A nanobody against the helical face of a Rotaria ABM domain protein

A surface of glutamines, serines and carboxylates is comfortable in water, and a binder that covers it must compensate for the water it displaces. That is the problem posed by this site on an ABM domain-containing protein from Rotaria, where largely polar helices carry a few hydrophobic side chains and adjoin a pair of strands. No assay stands behind this account, and all structures and effects on binding are computed.

The target sequence is MTESDIHYIVDIYIKLESVEKVRAMLLKIVQDSRNQDGCMEYELFENLNDQSNFMFIETWGNEAAFENHSQSDHIQQASLDINSYLAKATDIKRYKYLKIPSKQLNTRNKSRFCTLF

The starting nanobody sequence is QVQLVESGGGLVQAGDSLTLSCAASGRTFSNYRMGWFRQHPGKEREFVASISRRGGKTYYADSVKGRFTISRDDVKNMVYLQMNSLKPEDTAVYYCAALEIDVSPDRYSLHIYWGQGTQVTVSS

Folding the sequences together gives this model.
């Protein structure tokens, strides 16, 4: 069985009048989520061109880890807390990492263990 | 899917108590986080209280902490909101809510099922 890290881009859109209030709520989600099993990366960003838009970048060791995260008590409660401040639907996209190929194909041992499986 | 029907609203005086009930139809009731929201005239719905799928954890908005208590009965498929020490500011339409998070390999979706609401009016 091959496992690979899974990367999520989560875009959240907040009503402009509520952005300051919601920012603190989103930062708390980062704090609480980084301690969860299988979390490799959990970061929050503001869109410099759209003040309503926040983005999480998340990396999870496998799909089960992300599923457990999404069903966790703090995420379900945060979803309820933030619901009335959403300007539009949350967007989530899943990505795999694309490794830059080696020009020398005979660099085998380390590259082979680092490939996506 | 789940259908939710609230009951128990009415007109009361400040300081009174009132219990709201929410009947859920469906065999998967125990799989939902359940909650109560309220909507003041001219405003958007706001969070009031929630209870975890097995009833182990409860959450309250700051404005109702210590006065309101949420509970659930998974045998009867009921959610309750006990409201004590009611204030005129508690006047609102109260909605029962069920939260479903669907995580599939190619999508993540969050859906809140809403009841039709029950009016609570607290006179001074």
């Amino acid at each position: 069985m091959t496992e690979s890290d899974i990367h999520y881009i989560v875009d959240i859109y907040i009503k402009l009048e509520s952005v300051e209030k919601v920012r603190a709520m989103l930062l708390k989600i980062v704090q609480d989520s980084r301690n969860q099993d299988g979390c490799m990366e959990y970061e929050l960003f503001e869109n410099l061109n759209d003040q309503s838009n926040f983005m999480f970048i998340e990396t999870w060791g496998n799909e089960a880890a992300f599923e457990n995260h999404s069903q966790s008590d703090h995420i379900q409660q945060a979803s309820l807390d933030i619901n009335s401040y959403l300007a539009k639907a949350t967007d989530i996209k899943r990505y795999k990492y694309l490794k830059i190929p080696s020009k020398q194909l005979n660099t085998r041992n380390k590259s082979r263990f680092c490939t996506l499986f | 899917q789940v259908q939710l029907v609230e009951s128990g609203g009415g007109l009361v005086q400040a300081g009174d108590s009132l219990t709201l009930s929410c009947a859920a139809s469906g065999r998967t009731f125990s799989n939902y986080r359940m909650g109560w929201f309220r909507q003041h005239p001219g405003k958007e719905r706001e969070f009031v209280a929630s209870i975890s799928r097995r009833g182990g954890k409860t959450y309250y908005a700051d404005s109702v902490k210590g006065r309101f208590t949420i509970s659930r009965d998974d045998v009867k498929n009921m959610v309750y909101l006990q409201m004590n020490s009611l204030k005129p500011e508690d006047t609102a339409v109260y909605y029962c809510a069920a939260l479903e998070i669907d995580v599939s390999p190619d999508r993540y979706s969050l859906h809140i099922y809403w009841g039709q609401g029950t009016q609570v009016t607290v006179s001074s």

Numbering runs sequentially along each chain, without an antibody scheme. At the outset, the binder's Arg33, Ser50, Tyr59 and Leu99 gather around a helical stretch of the target bearing Asp73, Gln76, Gln77 and Leu80, while CDR3 reaches past the target's Phe66 to Ile92 and Arg94 on a strand. Each mutant is made from the running best, initially this design, and compared with it.

If S50F is tested, it should come out far behind the running best. Ser50, in CDR2, hydrogen-bonds to the target's Gln77. Phenylalanine removes the hydroxyl and adds a large ring, and no reliable complex is obtained. Crowding and the loss of a polar partner are both plausible causes.

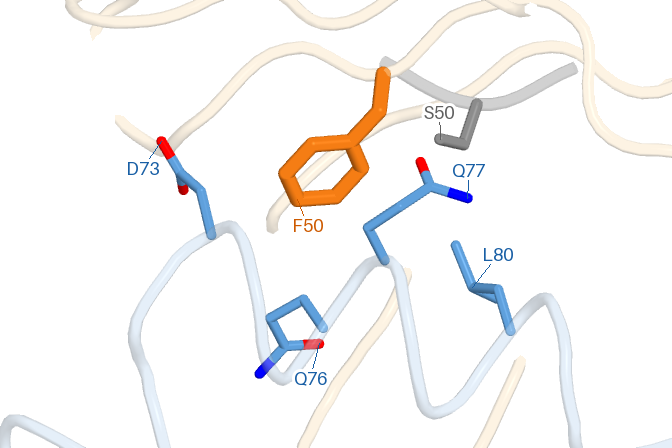
S50F near the target's Asp73, Gln76, Gln77 and Leu80, with the old side chain gray, the new one orange and target residues blue. Throughout, dashed lines are the polar contacts of just the one model drawn; the text goes by what most predictions agree on, which may be fewer bonds.

Following I101T and P105V, both in CDR3, predicted affinity decreases. Ile101 rests against the target's Ser70 and Gln76 and makes a backbone hydrogen bond to Gln71, whereas threonine only grazes all three. Val105 exchanges proline's backbone hydrogen bond to the target's Arg94 for packing against Glu63 and Arg94. Either substitution could account for the decline.

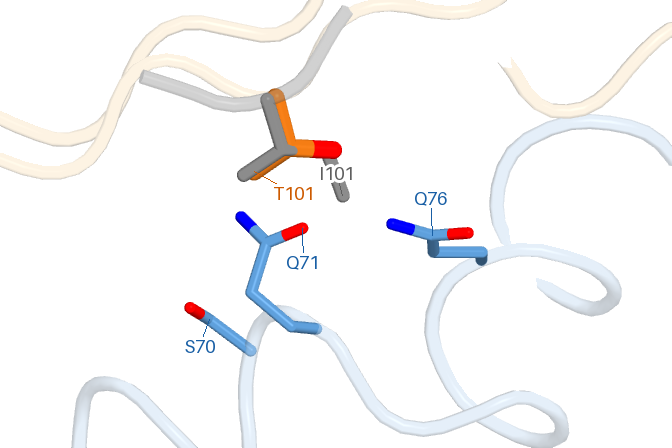
I101T beside the target's Ser70, Gln71 and Gln76.

The I101V variant shows essentially unchanged binding in the model, and Ile101 is retained. Valine keeps the packing against the target's Ser70 and Gln76, although the backbone hydrogen bond to Gln71 disappears. Neither that bond nor isoleucine's extra carbon seems essential.

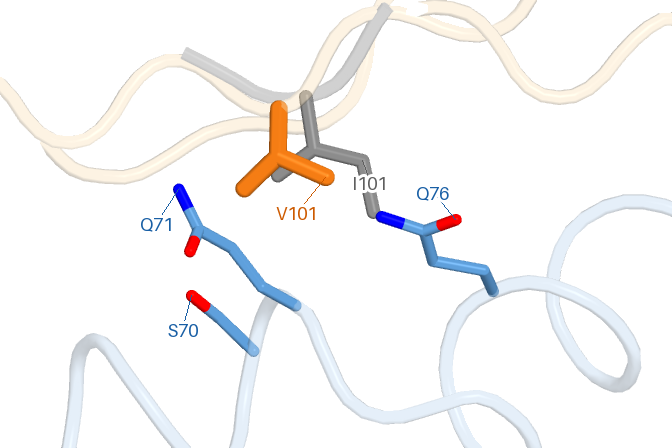
I101V beside the target's Ser70, Gln71 and Gln76.

All told, the I101L variant is predicted to bind far more weakly. No dependable arrangement replaces the contacts with the target's Ser70, Gln71 and Gln76. Leucine is an isomer of isoleucine, branching one carbon farther from the backbone, so shape probably matters here. Isoleucine and valine both combine a nonpolar side chain with a branch at the beta carbon.

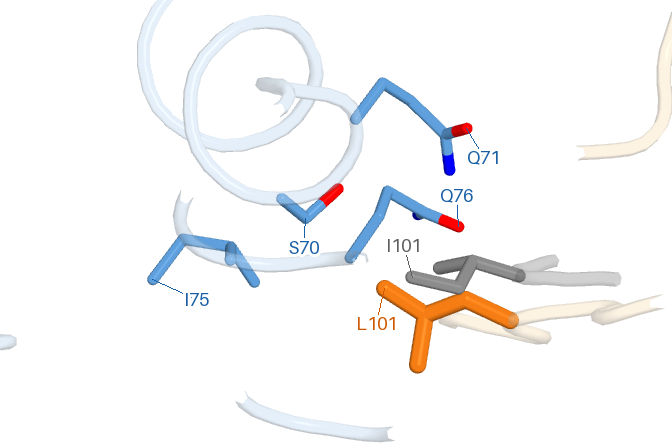
I101L among the target's Ser70, Gln71, Ile75 and Gln76.

If Y59T is tested, it should fall well short of the running best. Tyr59, in CDR2, hydrogen-bonds to the target's Asp73 and lies against both Asp73 and Gln77. The mutant has no convincing bound structure. Threonine retains a hydroxyl, but presumably holds it too close to the backbone and cannot replace the ring's surface.

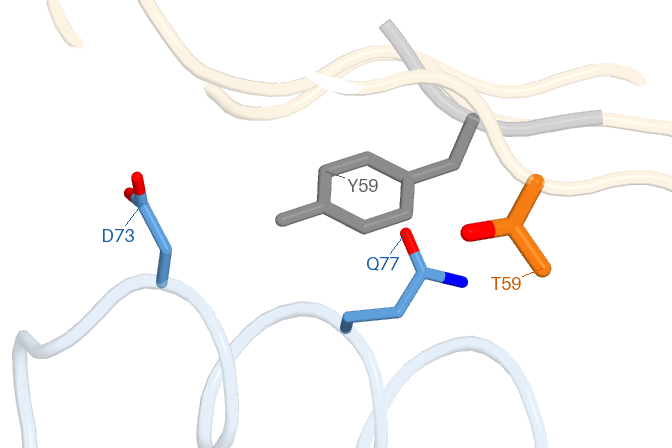
Y59T near the target's Asp73 and Gln77.

With R33N, computed affinity drops steeply. Arg33, in CDR1, forms a salt bridge with the target's Asp73, hydrogen-bonds to Gln76 and Gln77, and packs against Gln76 and Leu80. With asparagine the complex cannot be placed with confidence. A short amide probably cannot span so many partners.

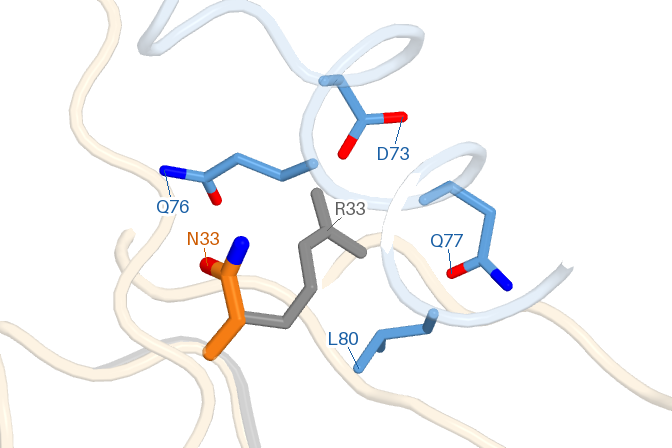
R33N, superimposed on the earlier design's pose, with the target's Asp73, Gln76, Gln77 and Leu80.

The Y59R variant shows poorer predicted binding. Arginine might seem a natural partner for the target's Asp73, yet no trustworthy complex emerges to replace the tyrosine's hydrogen bond and packing. Opposite charge is apparently insufficient, perhaps because a flexible chain supports this surface less well than a rigid ring.

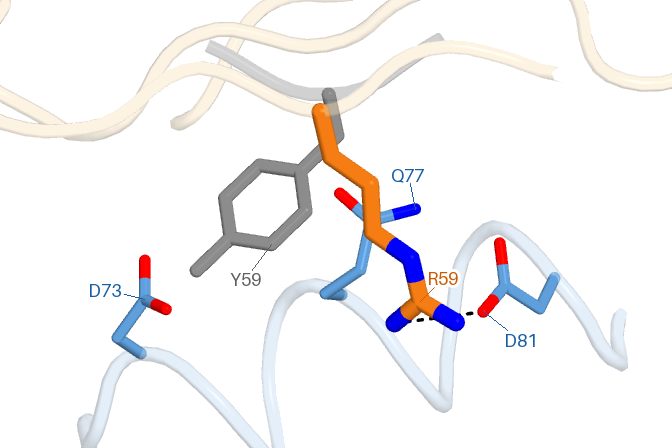
Y59R near the target's Asp73, Gln77 and Asp81.

On balance, the Y108M variant is expected to bind more strongly, and it becomes the running best. In CDR3, Tyr108 touches the target's Phe66, Ser70 and Ile92. Methionine keeps Phe66 and Ile92, gives up Ser70, and reaches Tyr8 and Arg94 on the strands. Nearby, the binder's Pro105 trades its backbone hydrogen bond to Arg94 for packing. A pliable, nonpolar thioether seems to fit this junction of helix and strands better than a rigid phenol.

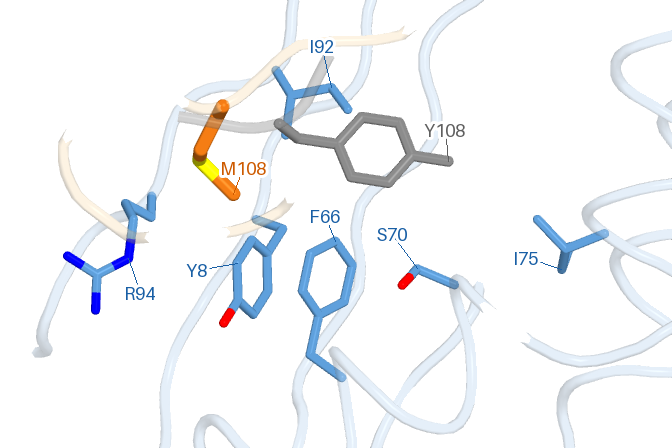
Y108M among the target's Tyr8, Phe66, Ser70, Ile75, Ile92 and Arg94.

If Y59F and P105I are tested together, the mutant should trail the running best by a wide margin. Phenylalanine lacks the hydroxyl with which Tyr59 can bond to the target's Asp73, and isoleucine removes the backbone constraint of Pro105, which lies against Arg94. The bound structure is too uncertain to interpret, and the two effects cannot be separated.

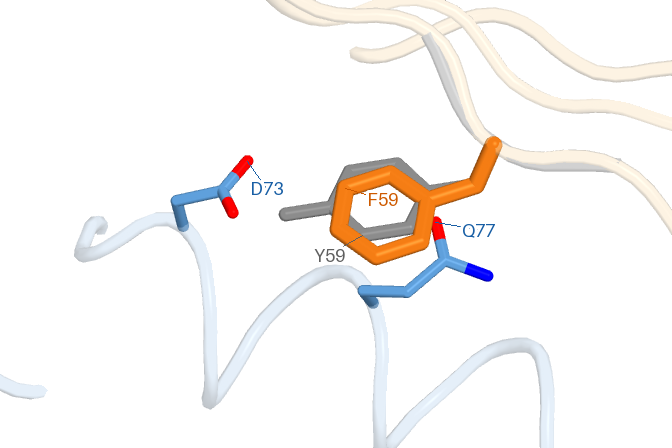
Y59F, overlaid on the earlier design's pose, with the target's Asp73 and Gln77.

Following R33Y and L99V, predicted affinity increases, and both are carried forward alongside Met108. Tyr33 gives up arginine's salt bridge with the target's Asp73 but packs against Asp73, Gln76, Gln77 and Leu80, keeping a hydrogen bond to Gln77. Val99, in CDR3, retains Gln76 and Leu80 while releasing Ser79. Elsewhere, the binder's Arg53 gains a hydrogen bond to Gln71, and its Glu44 exchanges a salt bridge with Lys15 for a hydrogen bond to Tyr85. A broad ring and a smaller neighbor may suit each other, but neither can be credited alone.

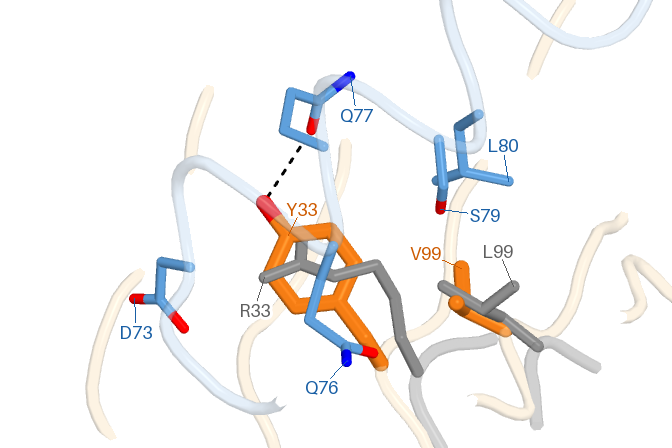
R33Y and L99V facing the target's Asp73, Gln76, Gln77, Ser79 and Leu80.

The V99I variant shows much poorer binding in the model. Valine touches the target's Gln76 and Leu80, but isoleucine keeps only Leu80. The binder's Tyr33 also loses Leu80, and Tyr59 loses its hydrogen bond to Asp73, although Ile101 gains some packing. One added carbon appears enough to unsettle the neighboring contacts once tyrosine occupies position 33.

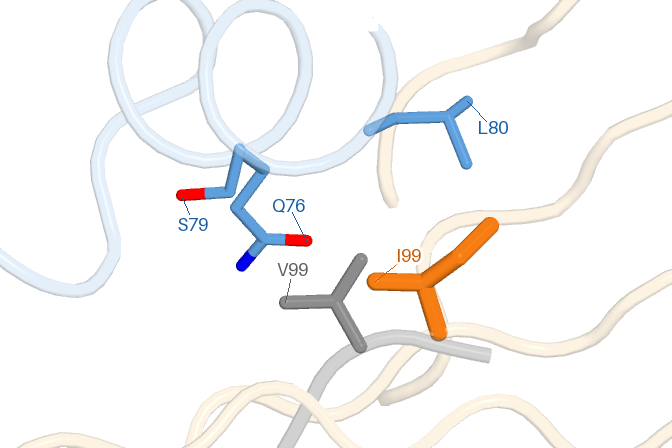
V99I beside the target's Gln76, Ser79 and Leu80.

Taken together, S50V and I101L are predicted to weaken binding greatly. Val50 touches the target's Leu80 in place of serine's hydrogen bond to Gln77, and Leu101 touches Gln76 but lacks the backbone bond to Gln71. The nanobody shifts, and its Tyr33 leaves Gln77 and Leu80 while gaining a hydrogen bond to Asp73. Since I101L is already unfavorable alone, the share due to Val50 is unknown.

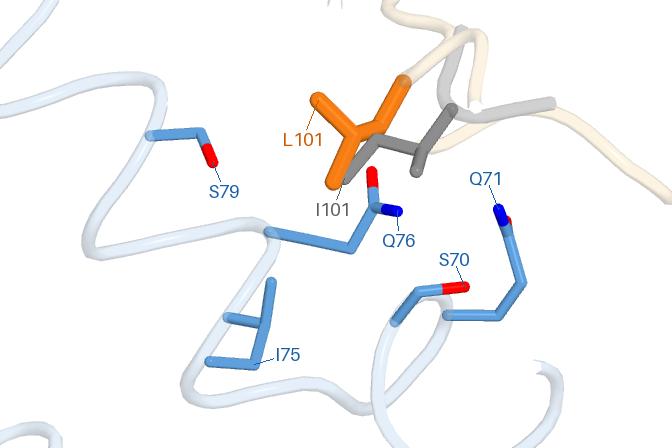
I101L among the target's Ser70, Gln71, Ile75, Gln76 and Ser79.

If Y59R and I112N are tested together, they should land far behind the running best. Arg59 packs against the target's Gln77 and abandons Asp73, which forms a salt bridge with the binder's Lys57. In CDR3, Asn112 hydrogen-bonds to the target's Asn83 but loses isoleucine's contacts with Ser79 and Leu80. Tyr33 also loses its bond to Gln77. The new polar pairings apparently fail to compensate, though the earlier result for Y59R leaves the role of Asn112 unclear.

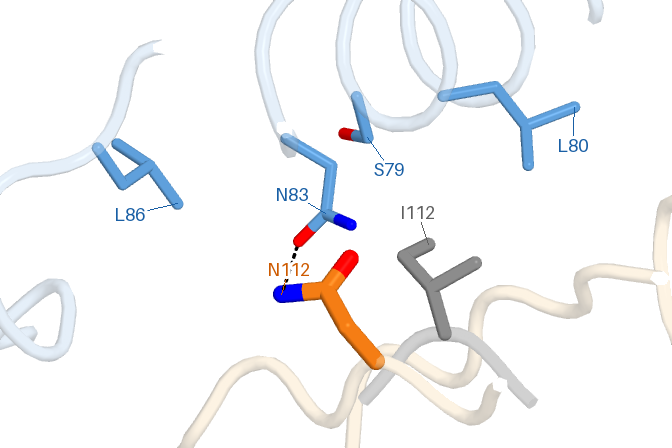
I112N near the target's Ser79, Leu80, Asn83 and Leu86.

After I112V, computed affinity rises, and this mutant becomes the running best. Ile112 touches the target's Ser79, Leu80 and Asn83, whereas valine touches only Asn83. The contacts do not explain the gain, although a smaller nonpolar group may sit more easily against the helix.

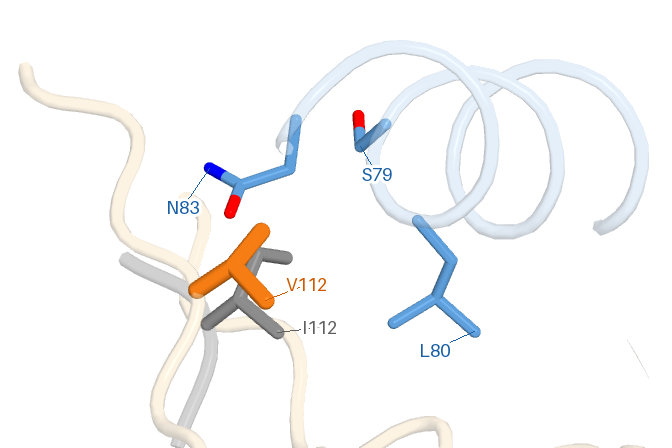
I112V beside the target's Ser79, Leu80 and Asn83.

The G35R variant shows far poorer predicted binding. Gly35, in CDR1, only brushes the target's Leu80, and arginine yields no credible complex. The space above this glycine is probably needed for the target helix, leaving little room for a long, charged side chain.

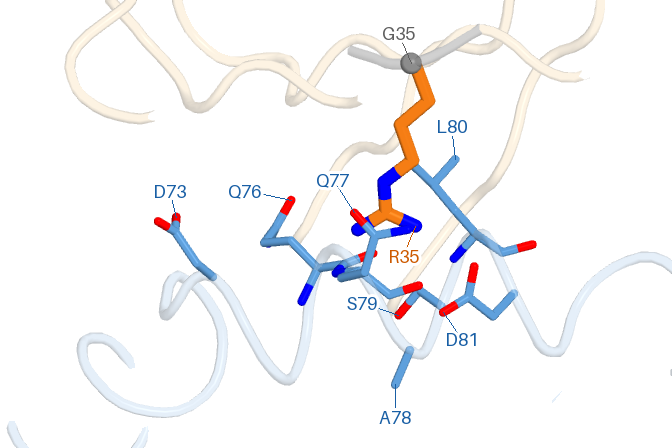
G35R, laid onto the earlier design's pose, with the target's helical stretch from Asp73 to Asp81.

Overall, the variant with S50R and Y59S is expected to bind much more weakly. Arg50 forms a salt bridge with the target's Asp81 and packs against Gln77 and Leu80, but lacks serine's hydrogen bond to Gln77. Ser59 makes no lasting contact, so tyrosine's hold on Asp73 is gone. The binder's Tyr33 also loses its bond to Gln77 and its contact with Leu80. Whichever substitution is responsible, the new ion pair does not offset the losses.

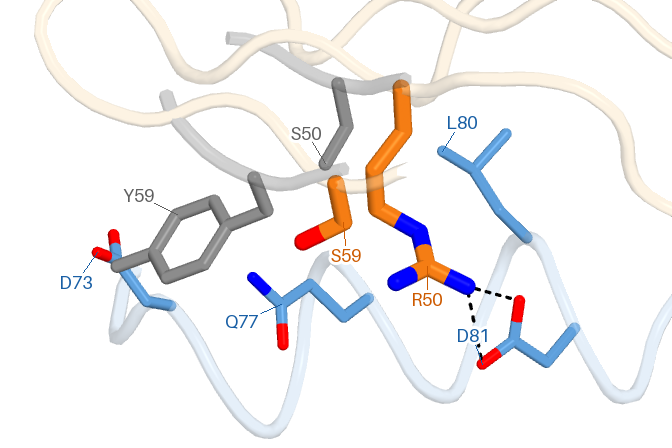
S50R and Y59S near the target's Asp73, Gln77, Leu80 and Asp81.

If Y33F and V99L are tested together, they should come out far behind the running best. Phe33 still lies against the target's Asp73, Gln76 and Gln77, but loses Leu80 and has no hydroxyl to bond with Gln77. Leu99 keeps Leu80 and loses Gln76. The nanobody moves, and its Glu44 parts from the target's Lys21 and Tyr85. The missing hydroxyl, extra bulk beside the ring, or both may be responsible.

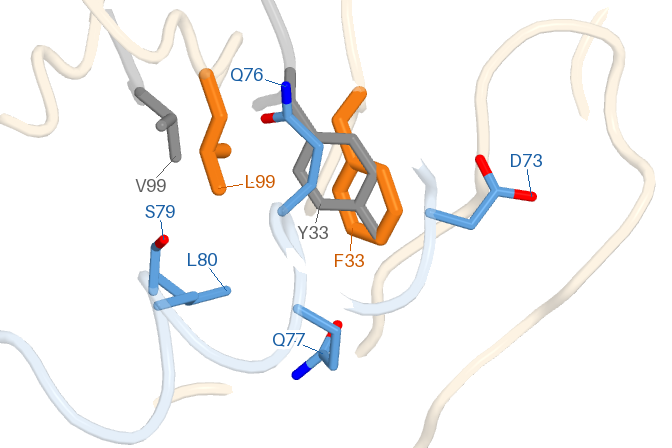
Y33F and V99L facing the target's Asp73, Gln76, Gln77, Ser79 and Leu80.

The best design overall carries R33Y, L99V, Y108M and I112V. It is predicted to bind far better than the starting nanobody, and its interface is modelled with confidence.

Its sequence is QVQLVESGGGLVQAGDSLTLSCAASGRTFSNYYMGWFRQHPGKEREFVASISRRGGKTYYADSVKGRFTISRDDVKNMVYLQMNSLKPEDTAVYYCAAVEIDVSPDRMSLHVYWGQGTQVTVSS

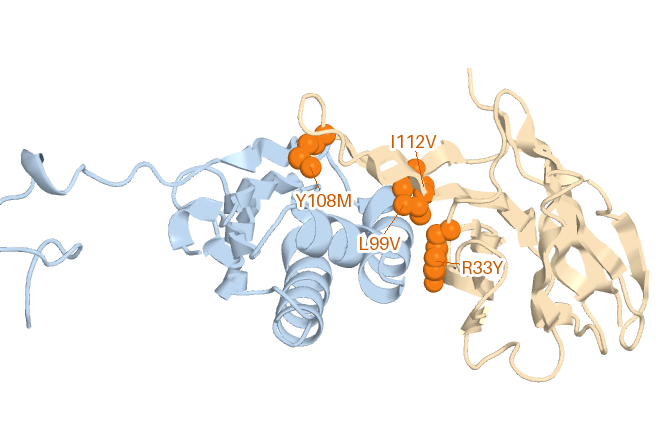
The final complex, with the target pale blue, the binder pale orange and side chains that differ from the start shown as orange spheres.

The predictions favor a binder that combines close packing with neutral hydrogen-bonding groups along the target's helix from Asp73 to Leu80. On the binder, that means tyrosine at 59 to meet Asp73, and a small serine at 50 and tyrosine at 33 to meet Gln77. Tyr33 is favored in company with a compact valine at 99, and together they cover Gln76 and Leu80. Position 101 suits a nonpolar, beta-branched residue near the target's Ser70, position 108 a flexible methionine among Tyr8, Phe66, Ile92 and Arg94, and position 112 a valine against Asn83. Proline remains at 105, although its replacements are never examined alone.

The same predictions argue against large side chains at binder positions 35 and 50, a short amide at 33, anything bulkier than valine at 99 alongside Tyr33, leucine at 101, and the tested replacements for Tyr59. They also discourage adding arginine simply because the target offers a carboxylate nearby, since fit appears to count for more on this surface than the number of salt bridges.